# Fitting a helical minibinder to a pre-16S rRNA nuclease

A surface that mixes exposed leucines with charged side chains poses a chemical problem: a binder has to cover the hydrocarbon while leaving each nearby charge a partner or access to water. Here that surface belongs to a putative bacterial pre-16S rRNA nuclease, and the binder is a four-helix protein of 81 residues. All structures and outcomes below are predicted by a model, and none has been checked by experiment.

Target sequence: MGIVSRLLGLDVGRRRIGAALSDPSGLLASPLGVIELRGAEEGRKEVGDWVREHGVTRVIVGLPLHLDGSEGEEAAWVRGWAGRLQACLDVPVELWDERLSTVAAERSLRESGLSRRRRRERRDALAAVLILQSYLDWLRRPTTPDTEAPSDRPPPER

Starting binder: SRAEAVRAAFEELLGLVRRVLRAIRRFLEDPEDDGDDVDRAFAERDRLVARLRRLGIFDDVLELFRPTVVLYEVFQEVMNE

Predicted structure:
């Protein structure tokens, strides 16, 4: 008997935050929405509202590393943002290497695509789906029994 | 039998997972894609899950995913096509 567990996945940027939500069993990710940020807003209140509304037990934040694994200015900013979010929440906030999904390739494609508001918002929410889904799928990989719970250990970079 | 129904549902869900991932990839790769196929694929997947929960077999289907890397492999295959 366990608490129903929903995970929230985030694709965090300076202008928008895309979000995805897992089903209660933690198998499938679905798009949740997008937060539009104005001025100096960082969207932490809105994320907290979603955490409470959907009974979220863990937040997964995509970390946009360079393809070679180094942190650039964007990854450093996201890491700081995640720390500030963690200070506001009672549930774990965990960073997840975006290279373990296809988000980096998608960013290159997005730069060449048509940029309508609806398409940008949909794209951001789907990026969050890919981040969250890759995390959920990693949890289900056959591993040693001591790695069943993700709450106290970051995923491997590979 | 129940086992046959559970296995069929598992295969059906896996097919819809593939469809969702392919629709996402096409949307991201094609600037002219408006995302309607993505919306339909998610809706079909979610309708199946809701039906399986209502029939009381979703937990049985979920157990077929537990001992395997099936979703991880599907995700990697589709996203790397």
């Amino acid at each position: 008997m366990g608490i129903v567990s929903r995970l929230l996945g985030l694709d965090v940027g300076r202008r928008r935050i895309g979000a995805a939500l897992s089903d209660p069993s933690g198998l499938l990710a679905s798009p949740l929405g997008v937060i539009e940020l104005r001025g100096a807003e960082e969207g932490r209140k809105e994320v907290g509202d979603w955490v409470r509304e959907h009974g979220v037990t863990r937040v997964i934040v995509g970390l946009p590393l360079h393809l070679d694994g180094s942190e650039g200015e964007e990854a450093a900013w996201v890491r700081g943002w995640a720390g500030r979010l963690q200070a506001c929440l009672d549930v774990p906030v965990e960073l997840w290497d975006e290279r373990l999904s296809t988000v980096a390739a998608e960013r290159s494609l997005r730069e060449s695509g048509l940029s309508r508001r609806r398409r940008r918002e949909r794209r951001d929410a789907l990026a969050a789906v890919l981040i969250l889904q890759s995390y959920l799928d990693w949890l289900r990989r056959p591993t040693t029994p001591d790695t069943e719970a993700p709450s106290d250990r970051p995923p491997p970079e590979r | 039998s129940r086992a046959e129904a559970v296995r069929a549902a598992f295969e059906e869900l896996l097919g819809l997972v593939r469809r969702v991932l392919r629709a996402i990839r096409r949307f991201l790769e094609d600037p002219e894609d408006d995302g309607d196929d993505v919306d339909r694929a998610f809706a079909e997947r979610d309708r199946l899950v809701a039906r399986l929960r209502r029939l009381g077999i979703f937990d049985d289907v979920l157990e077929l995913f537990r001992p395997t890397v099936v979703l991880y492999e599907v995700f990697q295959e589709v996203m790397n096509e």

Each mutant carries one or more swaps in the binder and is compared with the running best, initially the starting design. Its swaps are carried forward only if it ranks better.

## The surface around target Leu126 and Ser30

The first mutant changes leucine 28 to histidine, valine 38 to isoleucine and leucine 62 to alanine. It ranks about the same as the start. Binder His28, in helix 1, adds a hydrogen bond to target Glu106 and reaches target Leu109, while Ile38 and Ala62 still touch target Leu126 and Leu27, respectively. Elsewhere, binder Asp46 gains a hydrogen bond to target Ser30, but binder Arg53 loses its salt bridge to target Asp23. Gains and losses may simply cancel.

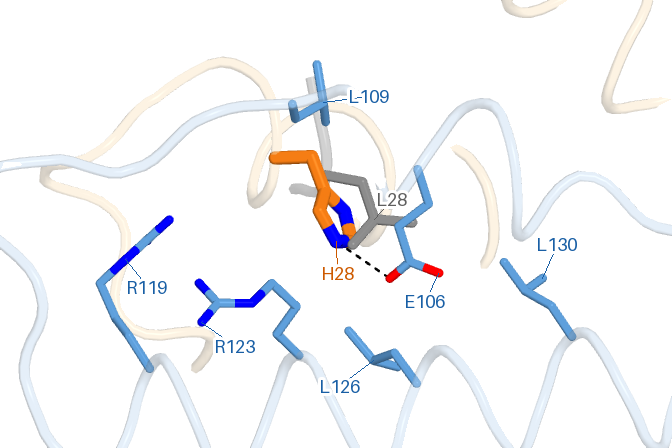
Leucine 28 to histidine near target Glu106 and Leu109, with the old side chain gray, the new one orange and target residues blue. Here and below, any dashes link polar atoms that lie close in one sampled model; the description keeps to bonds found in a majority of the models.

Swapping isoleucine 24 to asparagine is computed to be highly unfavorable. From helix 1, the isoleucine rests against target Leu126 and Leu130; with asparagine, the model finds no reliable placement for the binder. An amide probably pays to shed water here, since leucine side chains offer it no hydrogen bonds.

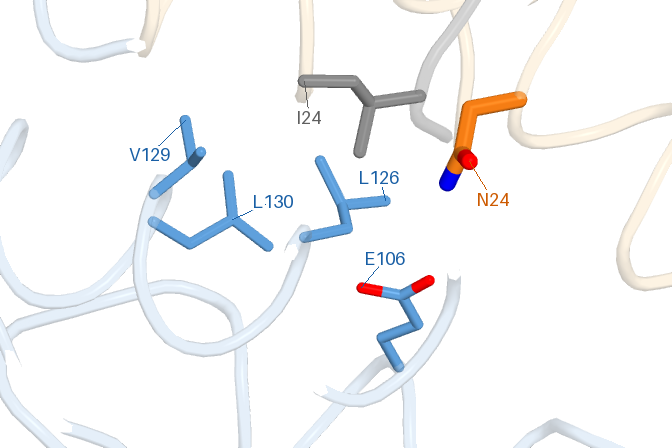
Isoleucine 24 to asparagine, with target Leu126, Val129 and Leu130.

With phenylalanine 27 to tryptophan, the modelled interaction gets much weaker. Binder Phe27, also in helix 1, lies among target Arg119, Arg122, Arg123 and Leu126, and its backbone hydrogen-bonds to Arg119. The mutant has no dependable bound structure, but the larger indole may not fit between these side chains.

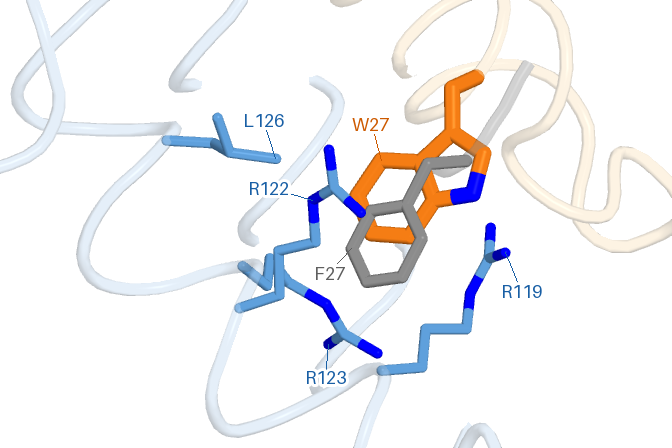
Phenylalanine 27 to tryptophan among target Arg119, Arg122, Arg123 and Leu126.

A helix 2 mutant pairs arginine 45 to tyrosine with alanine 50 to arginine, and ranks far worse. Binder Arg45 lies against target Leu28 and hydrogen-bonds to target Ser30 and the backbone of Ala29, whereas binder Ala50 has no regular partner. The mutant cannot be placed with confidence. Losing the arginine's hydrogen bonds is a plausible cause, though neither swap is tested alone.

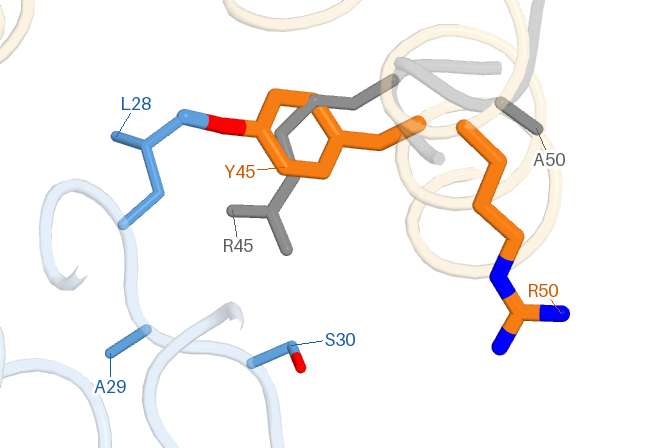
Arginine 45 to tyrosine and alanine 50 to arginine, with target Leu28, Ala29 and Ser30.

## Target Arg141, Leu27 and Pro31

Changing valine 69 to glycine is computed to be favorable. In the loop before helix 4, the valine leans on target Arg141, while glycine only grazes target Arg141 and Pro142. Binder Phe75 also gains a contact with target Gln133, so a more flexible loop may let helix 4 settle differently. The Gly69 mutant becomes the running best.

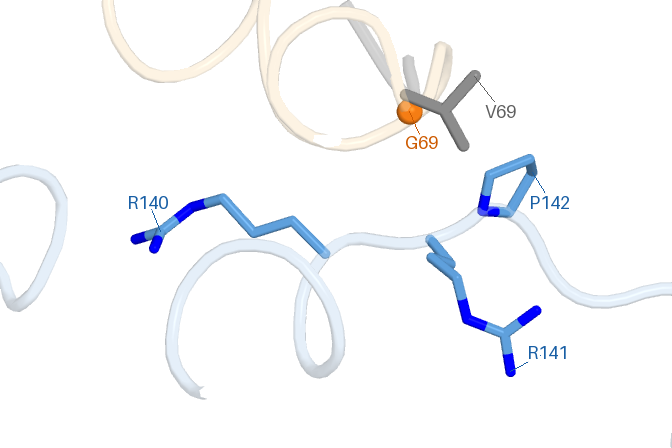
Valine 69 to glycine beside target Arg140, Arg141 and Pro142.

Phenylalanine 58 to valine, together with leucine 71 to histidine, ranks worse. Both original side chains touch target Leu27, and neither replacement does. Binder His71 gains a hydrogen bond to target Asp137, but binder Phe65, Phe42 and Arg53 lose their contacts with target Leu27, Leu126 and Asp23, respectively. These losses seem to outweigh the new bond.

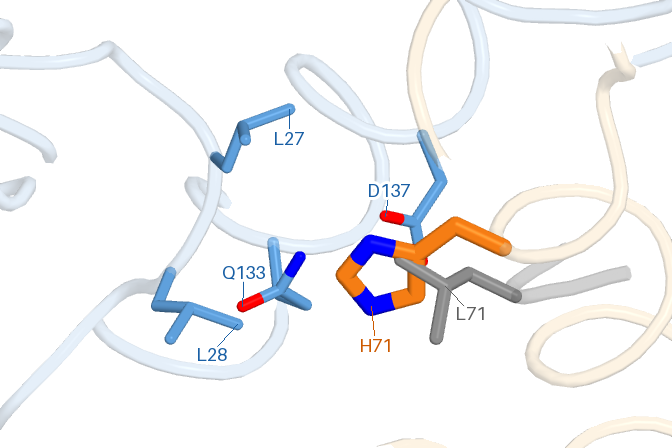
Leucine 71 to histidine, with target Leu27, Gln133 and Asp137.

Combining leucine 62 to phenylalanine with tyrosine 72 to leucine leaves the ranking essentially unchanged. In helix 3, Phe62 keeps the leucine's contacts with target Leu27 and Arg140. In helix 4, Leu72 still meets target Arg141 and also touches Asp137. Aromatic and aliphatic side chains appear to do similar work in this pair.

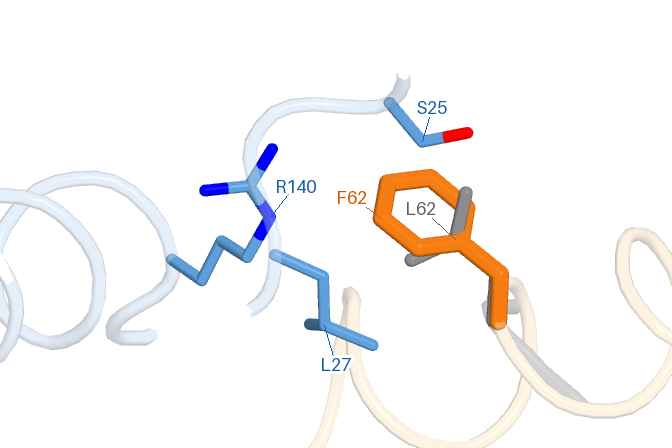
Leucine 62 to phenylalanine near target Ser25, Leu27 and Arg140.

The next mutant, phenylalanine 42 to tyrosine plus leucine 71 to isoleucine, ranks far worse and yields no trustworthy complex. Binder Phe42 projects from helix 2 onto target Pro31, Leu126 and Val129, a nonpolar patch where an added hydroxyl might lack a partner. Isoleucine's branching could also disturb the contacts of binder Leu71 with target Leu27 and Asp137, so the cause remains open.

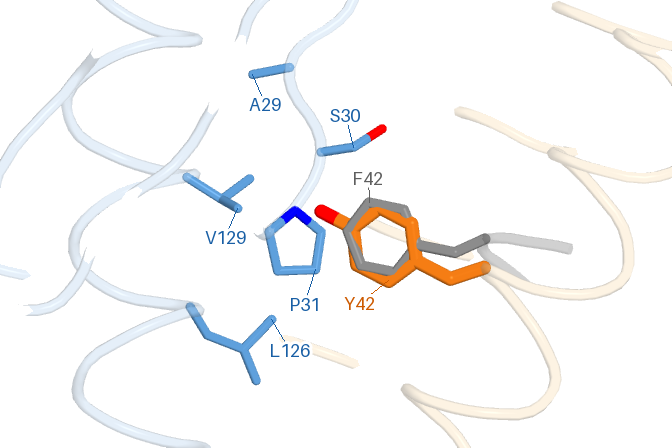
Phenylalanine 42 to tyrosine, with target Pro31, Leu126 and Val129.

## The binder's first loop and its helical faces

Proline 31 to glutamate is computed to be roughly neutral. This binder loop proline only brushes target Arg119, whereas glutamate forms a salt bridge with target Arg110. An exposed ion pair often gains little, because both charges are already well solvated, and that may be the case here.

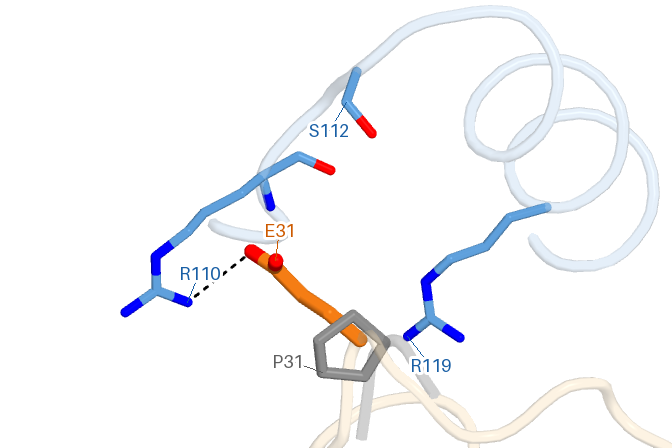
Proline 31 to glutamate near target Arg110, Ser112 and Arg119.

When arginine 45 to isoleucine, tyrosine 72 to lysine and phenylalanine 75 to isoleucine come together, the modelled interaction gets much weaker. No clear binding geometry emerges, and each swap is suspect. Ile45 cannot reproduce the arginine's hydrogen bonds, Lys72 would bring positive charge near target Arg141, and Ile75 lacks the ring that spans target Ser101, Leu130, Gln133 and Ser134.

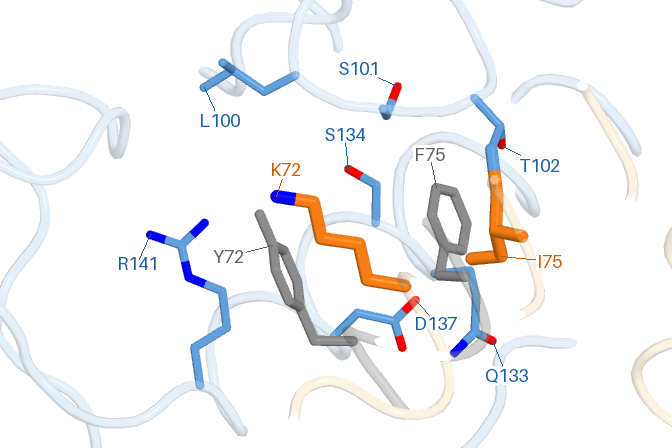
Phenylalanine 75 to isoleucine and tyrosine 72 to lysine, with target Ser101, Gln133, Ser134 and Arg141.

The lone swap of valine 38 to arginine ranks far worse. The valine, in helix 2, sits against target Leu126, and the mutant cannot be positioned reliably. Since isoleucine is tolerated here in the first mutant, the likely trouble is arginine's charge or its much greater length.

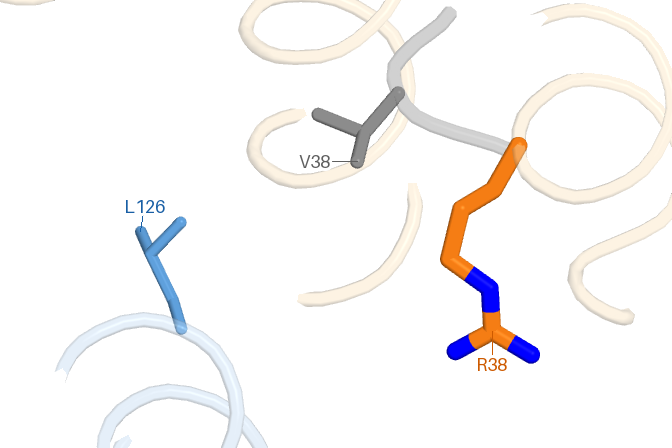
Valine 38 to arginine beside target Leu126.

Glycine 35 to tryptophan with phenylalanine 42 to tryptophan is computed to be very unfavorable. The backbone of binder Gly35, in the loop before helix 2, hydrogen-bonds to target Arg122, while binder Phe42 covers the patch at target Pro31. The model settles on no convincing complex. Added bulk could distort the loop, crowd the patch, or both.

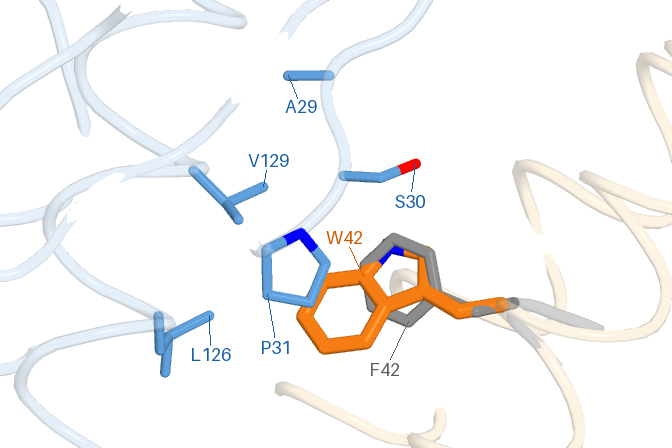
Phenylalanine 42 to tryptophan, with target Pro31, Leu126 and Val129.

A helix 1 mutant carries leucine 13 to phenylalanine, leucine 21 to methionine and phenylalanine 27 to tryptophan. It ranks far worse, and its placement is uncertain. Binder Leu13 only skims target Leu27 and Leu28, as binder Leu21 does target Leu130. Trp27 is very unfavorable alone and could account for the result, which says little about the other swaps.

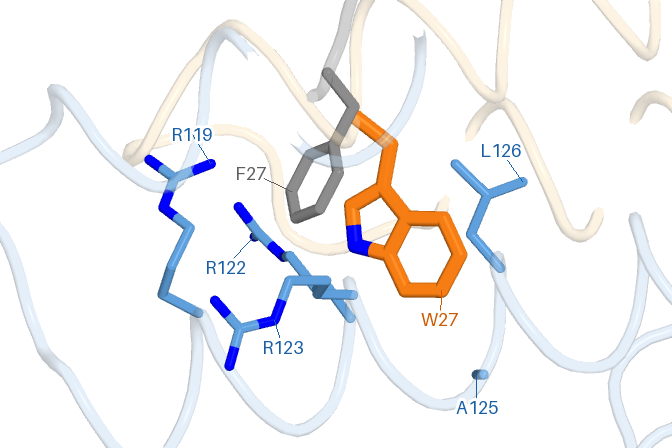
Phenylalanine 27 to tryptophan, with target Arg119, Arg122, Arg123, Ala125 and Leu126.

In helix 4, tyrosine 72 to alanine and methionine 79 to tyrosine together weaken the modelled interaction. Ala72 hardly reaches target Arg141, on which the original ring rests. Tyr79 keeps target Thr102 and hydrogen-bonds to target Glu106, but gives up the methionine's contact with target Leu130. The polar gain apparently does not repay the lost packing.

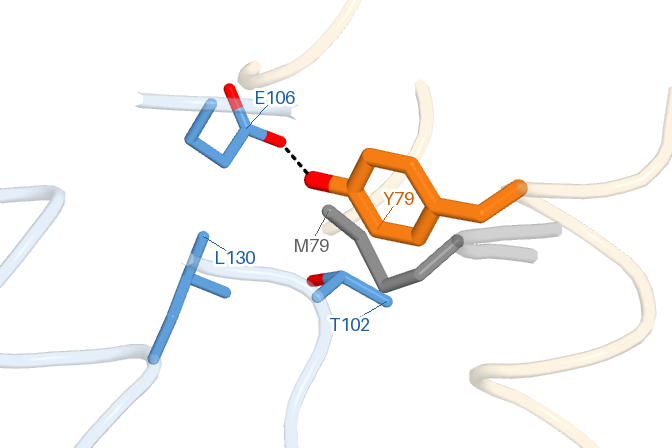
Methionine 79 to tyrosine near target Thr102, Glu106 and Leu130.

Phenylalanine 27 to leucine ranks worse. The leucine still lies against target Arg122 and Leu126, but no longer against Arg119 or Arg123, and its backbone hydrogen bond moves to Arg123. Although binder Pro31 gains a backbone bond to target Arg119, binder Gly35 loses its bond to target Arg122 and binder Phe75 leaves target Leu130. With tryptophan also unfavorable, this site seems to suit a flat ring of phenylalanine's size.

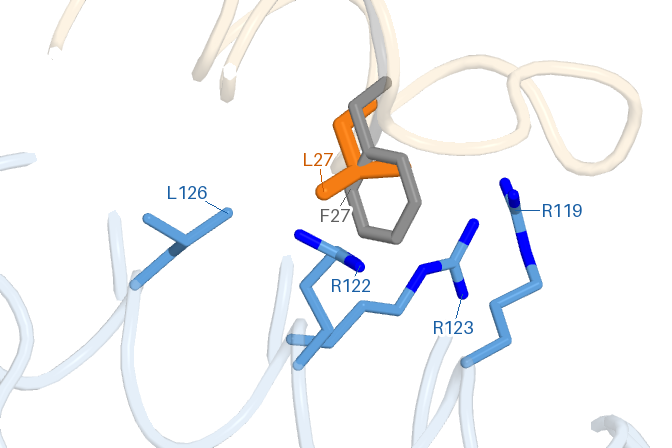
Phenylalanine 27 to leucine among target Arg119, Arg122, Arg123 and Leu126.

The pairing of phenylalanine 42 to aspartate and tyrosine 72 to glutamate is computed to be strongly unfavorable, with no well-defined complex. Glutamate might in principle pair with target Arg141, but aspartate would put a charge on the nonpolar patch that binder Phe42 covers. Every mutant that alters Phe42 ranks far worse, though always with a second swap present.

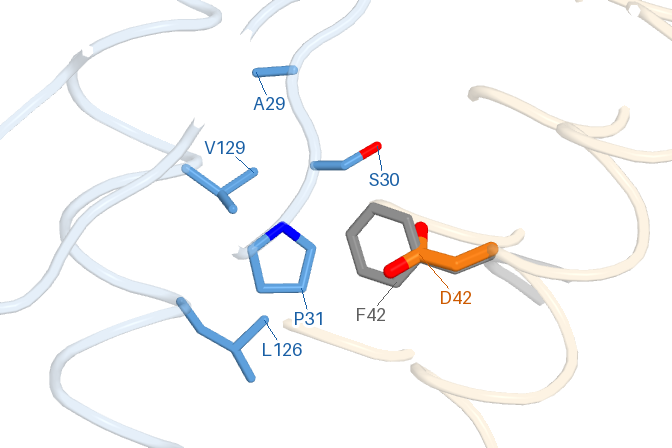
Phenylalanine 42 to aspartate, overlaid on the earlier design's pose, with target Pro31, Leu126 and Val129.

## Along the target helix from Leu130 to Arg140

With arginine 25 to lysine and arginine 66 to serine, the modelled interaction gets stronger. Binder position 25, in helix 1, has no lasting target contact with either side chain. Binder Arg66, in a loop, sits close to target Arg140, which the neutral serine scarcely touches, and binder Tyr72 gains a contact with target Trp138. Relief of charge repulsion is a reasonable explanation, although the swaps are not separated. Both join Gly69 in the running best.

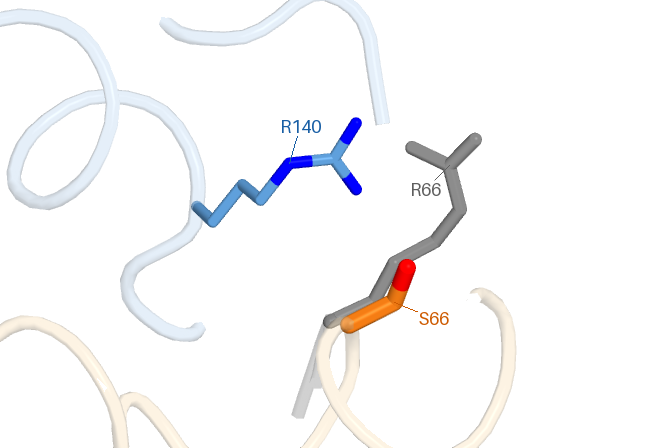
Arginine 66 to serine beside target Arg140.

Swapping leucine 21 to arginine ranks worse. The leucine makes only glancing contact with target Leu130, and the arginine finds no steady partner. Farther away, binder Leu71 loses target Leu27 and Asp137, binder Tyr72 trades target Asp137 for a hydrogen bond to the Arg140 backbone, and binder Pro67 meets target Arg140 and Pro142. Local contacts do not explain the result; the charge may disturb the binder's own helical packing.

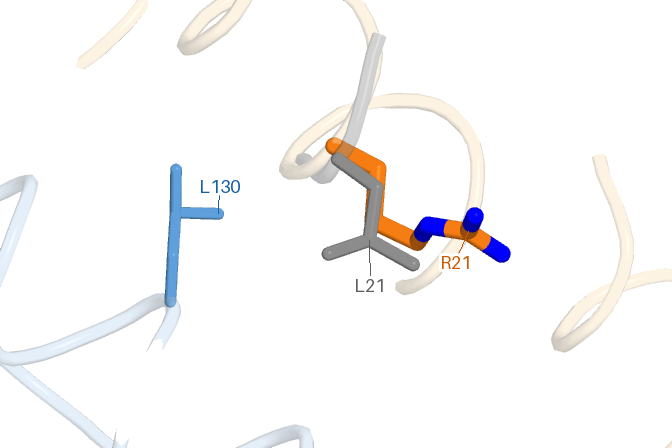
Leucine 21 to arginine near target Leu130.

A mutant with leucine 62 to valine, threonine 68 to serine and leucine 71 to threonine ranks better. Val62 rests on target Ser25 instead of Leu27, and loop position 68 only grazes target Pro142 before and after. Thr71 leaves target Leu27 and adds a hydrogen bond to target Asp137. A small hydroxyl side chain suits a carboxylate, but His71 also bonds there in a mutant that ranks worse, so that bond alone does not explain the gain. All three swaps are carried forward.

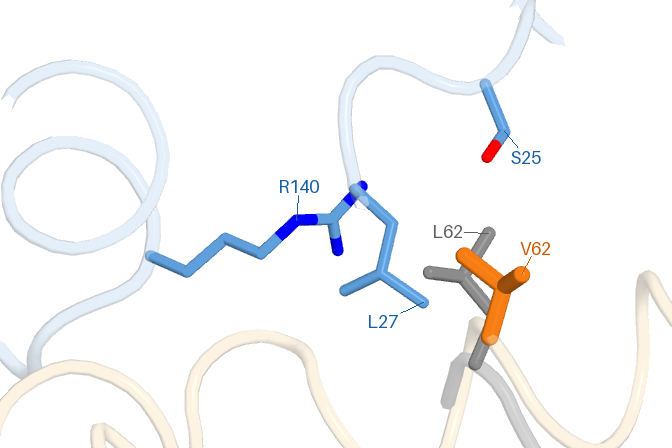
Leucine 62 to valine, with target Ser25, Leu27 and Arg140.

## The interface as a whole

This mutant is the best overall. It ranks far better than the start, and its interface is predicted with confidence. It differs from the start by Lys25, Val62, Ser66, Ser68, Gly69 and Thr71.

Final binder: SRAEAVRAAFEELLGLVRRVLRAIKRFLEDPEDDGDDVDRAFAERDRLVARLRRLGIFDDVVELFSPSGVTYEVFQEVMNE

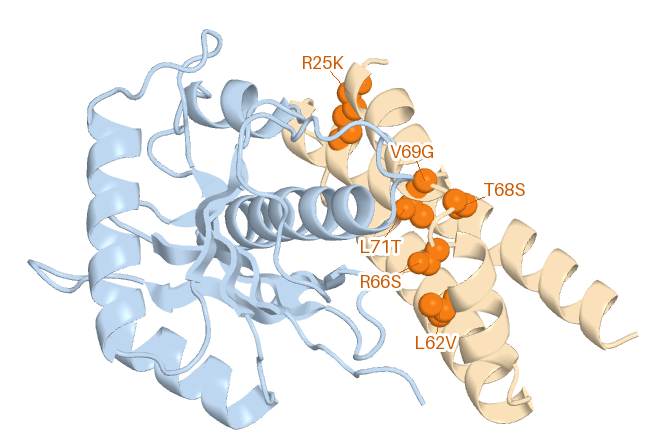
The final complex, with the target pale blue, the binder pale orange and side chains that differ from the start as orange spheres.

The predictions favor a closely fitted nonpolar cluster around target Leu126: aliphatic side chains at binder positions 24 and 38, and phenylalanine at 27 and 42. Single swaps support positions 24, 27 and 38, while the case for 42 rests on combined mutants. Binder Phe75 and Met79 extend this cover over target Leu130, and binder Phe65 covers target Leu27.

Around that center, the favored design matches polar groups. Binder Asp39 pairs with target Arg122, binder Arg53 with target Asp23, and binder Arg45 hydrogen-bonds to the target strand at Ala29 and Ser30. The binder's first loop offers its backbone to target Arg119 and Arg122. Toward target Asp137, Arg140 and Arg141, the predictions favor small, uncharged residues at binder positions 66, 69 and 71, with a side chain at 72 large enough to pack, such as tyrosine or leucine.

They disfavor polar or charged groups against the Leu126 patch, larger rings at the central phenylalanines, arginine at binder position 21 and, probably, positive charge facing target Arg140. An extra hydrogen bond or salt bridge does not reliably strengthen the modelled interaction, so each is best weighed against the packing it displaces.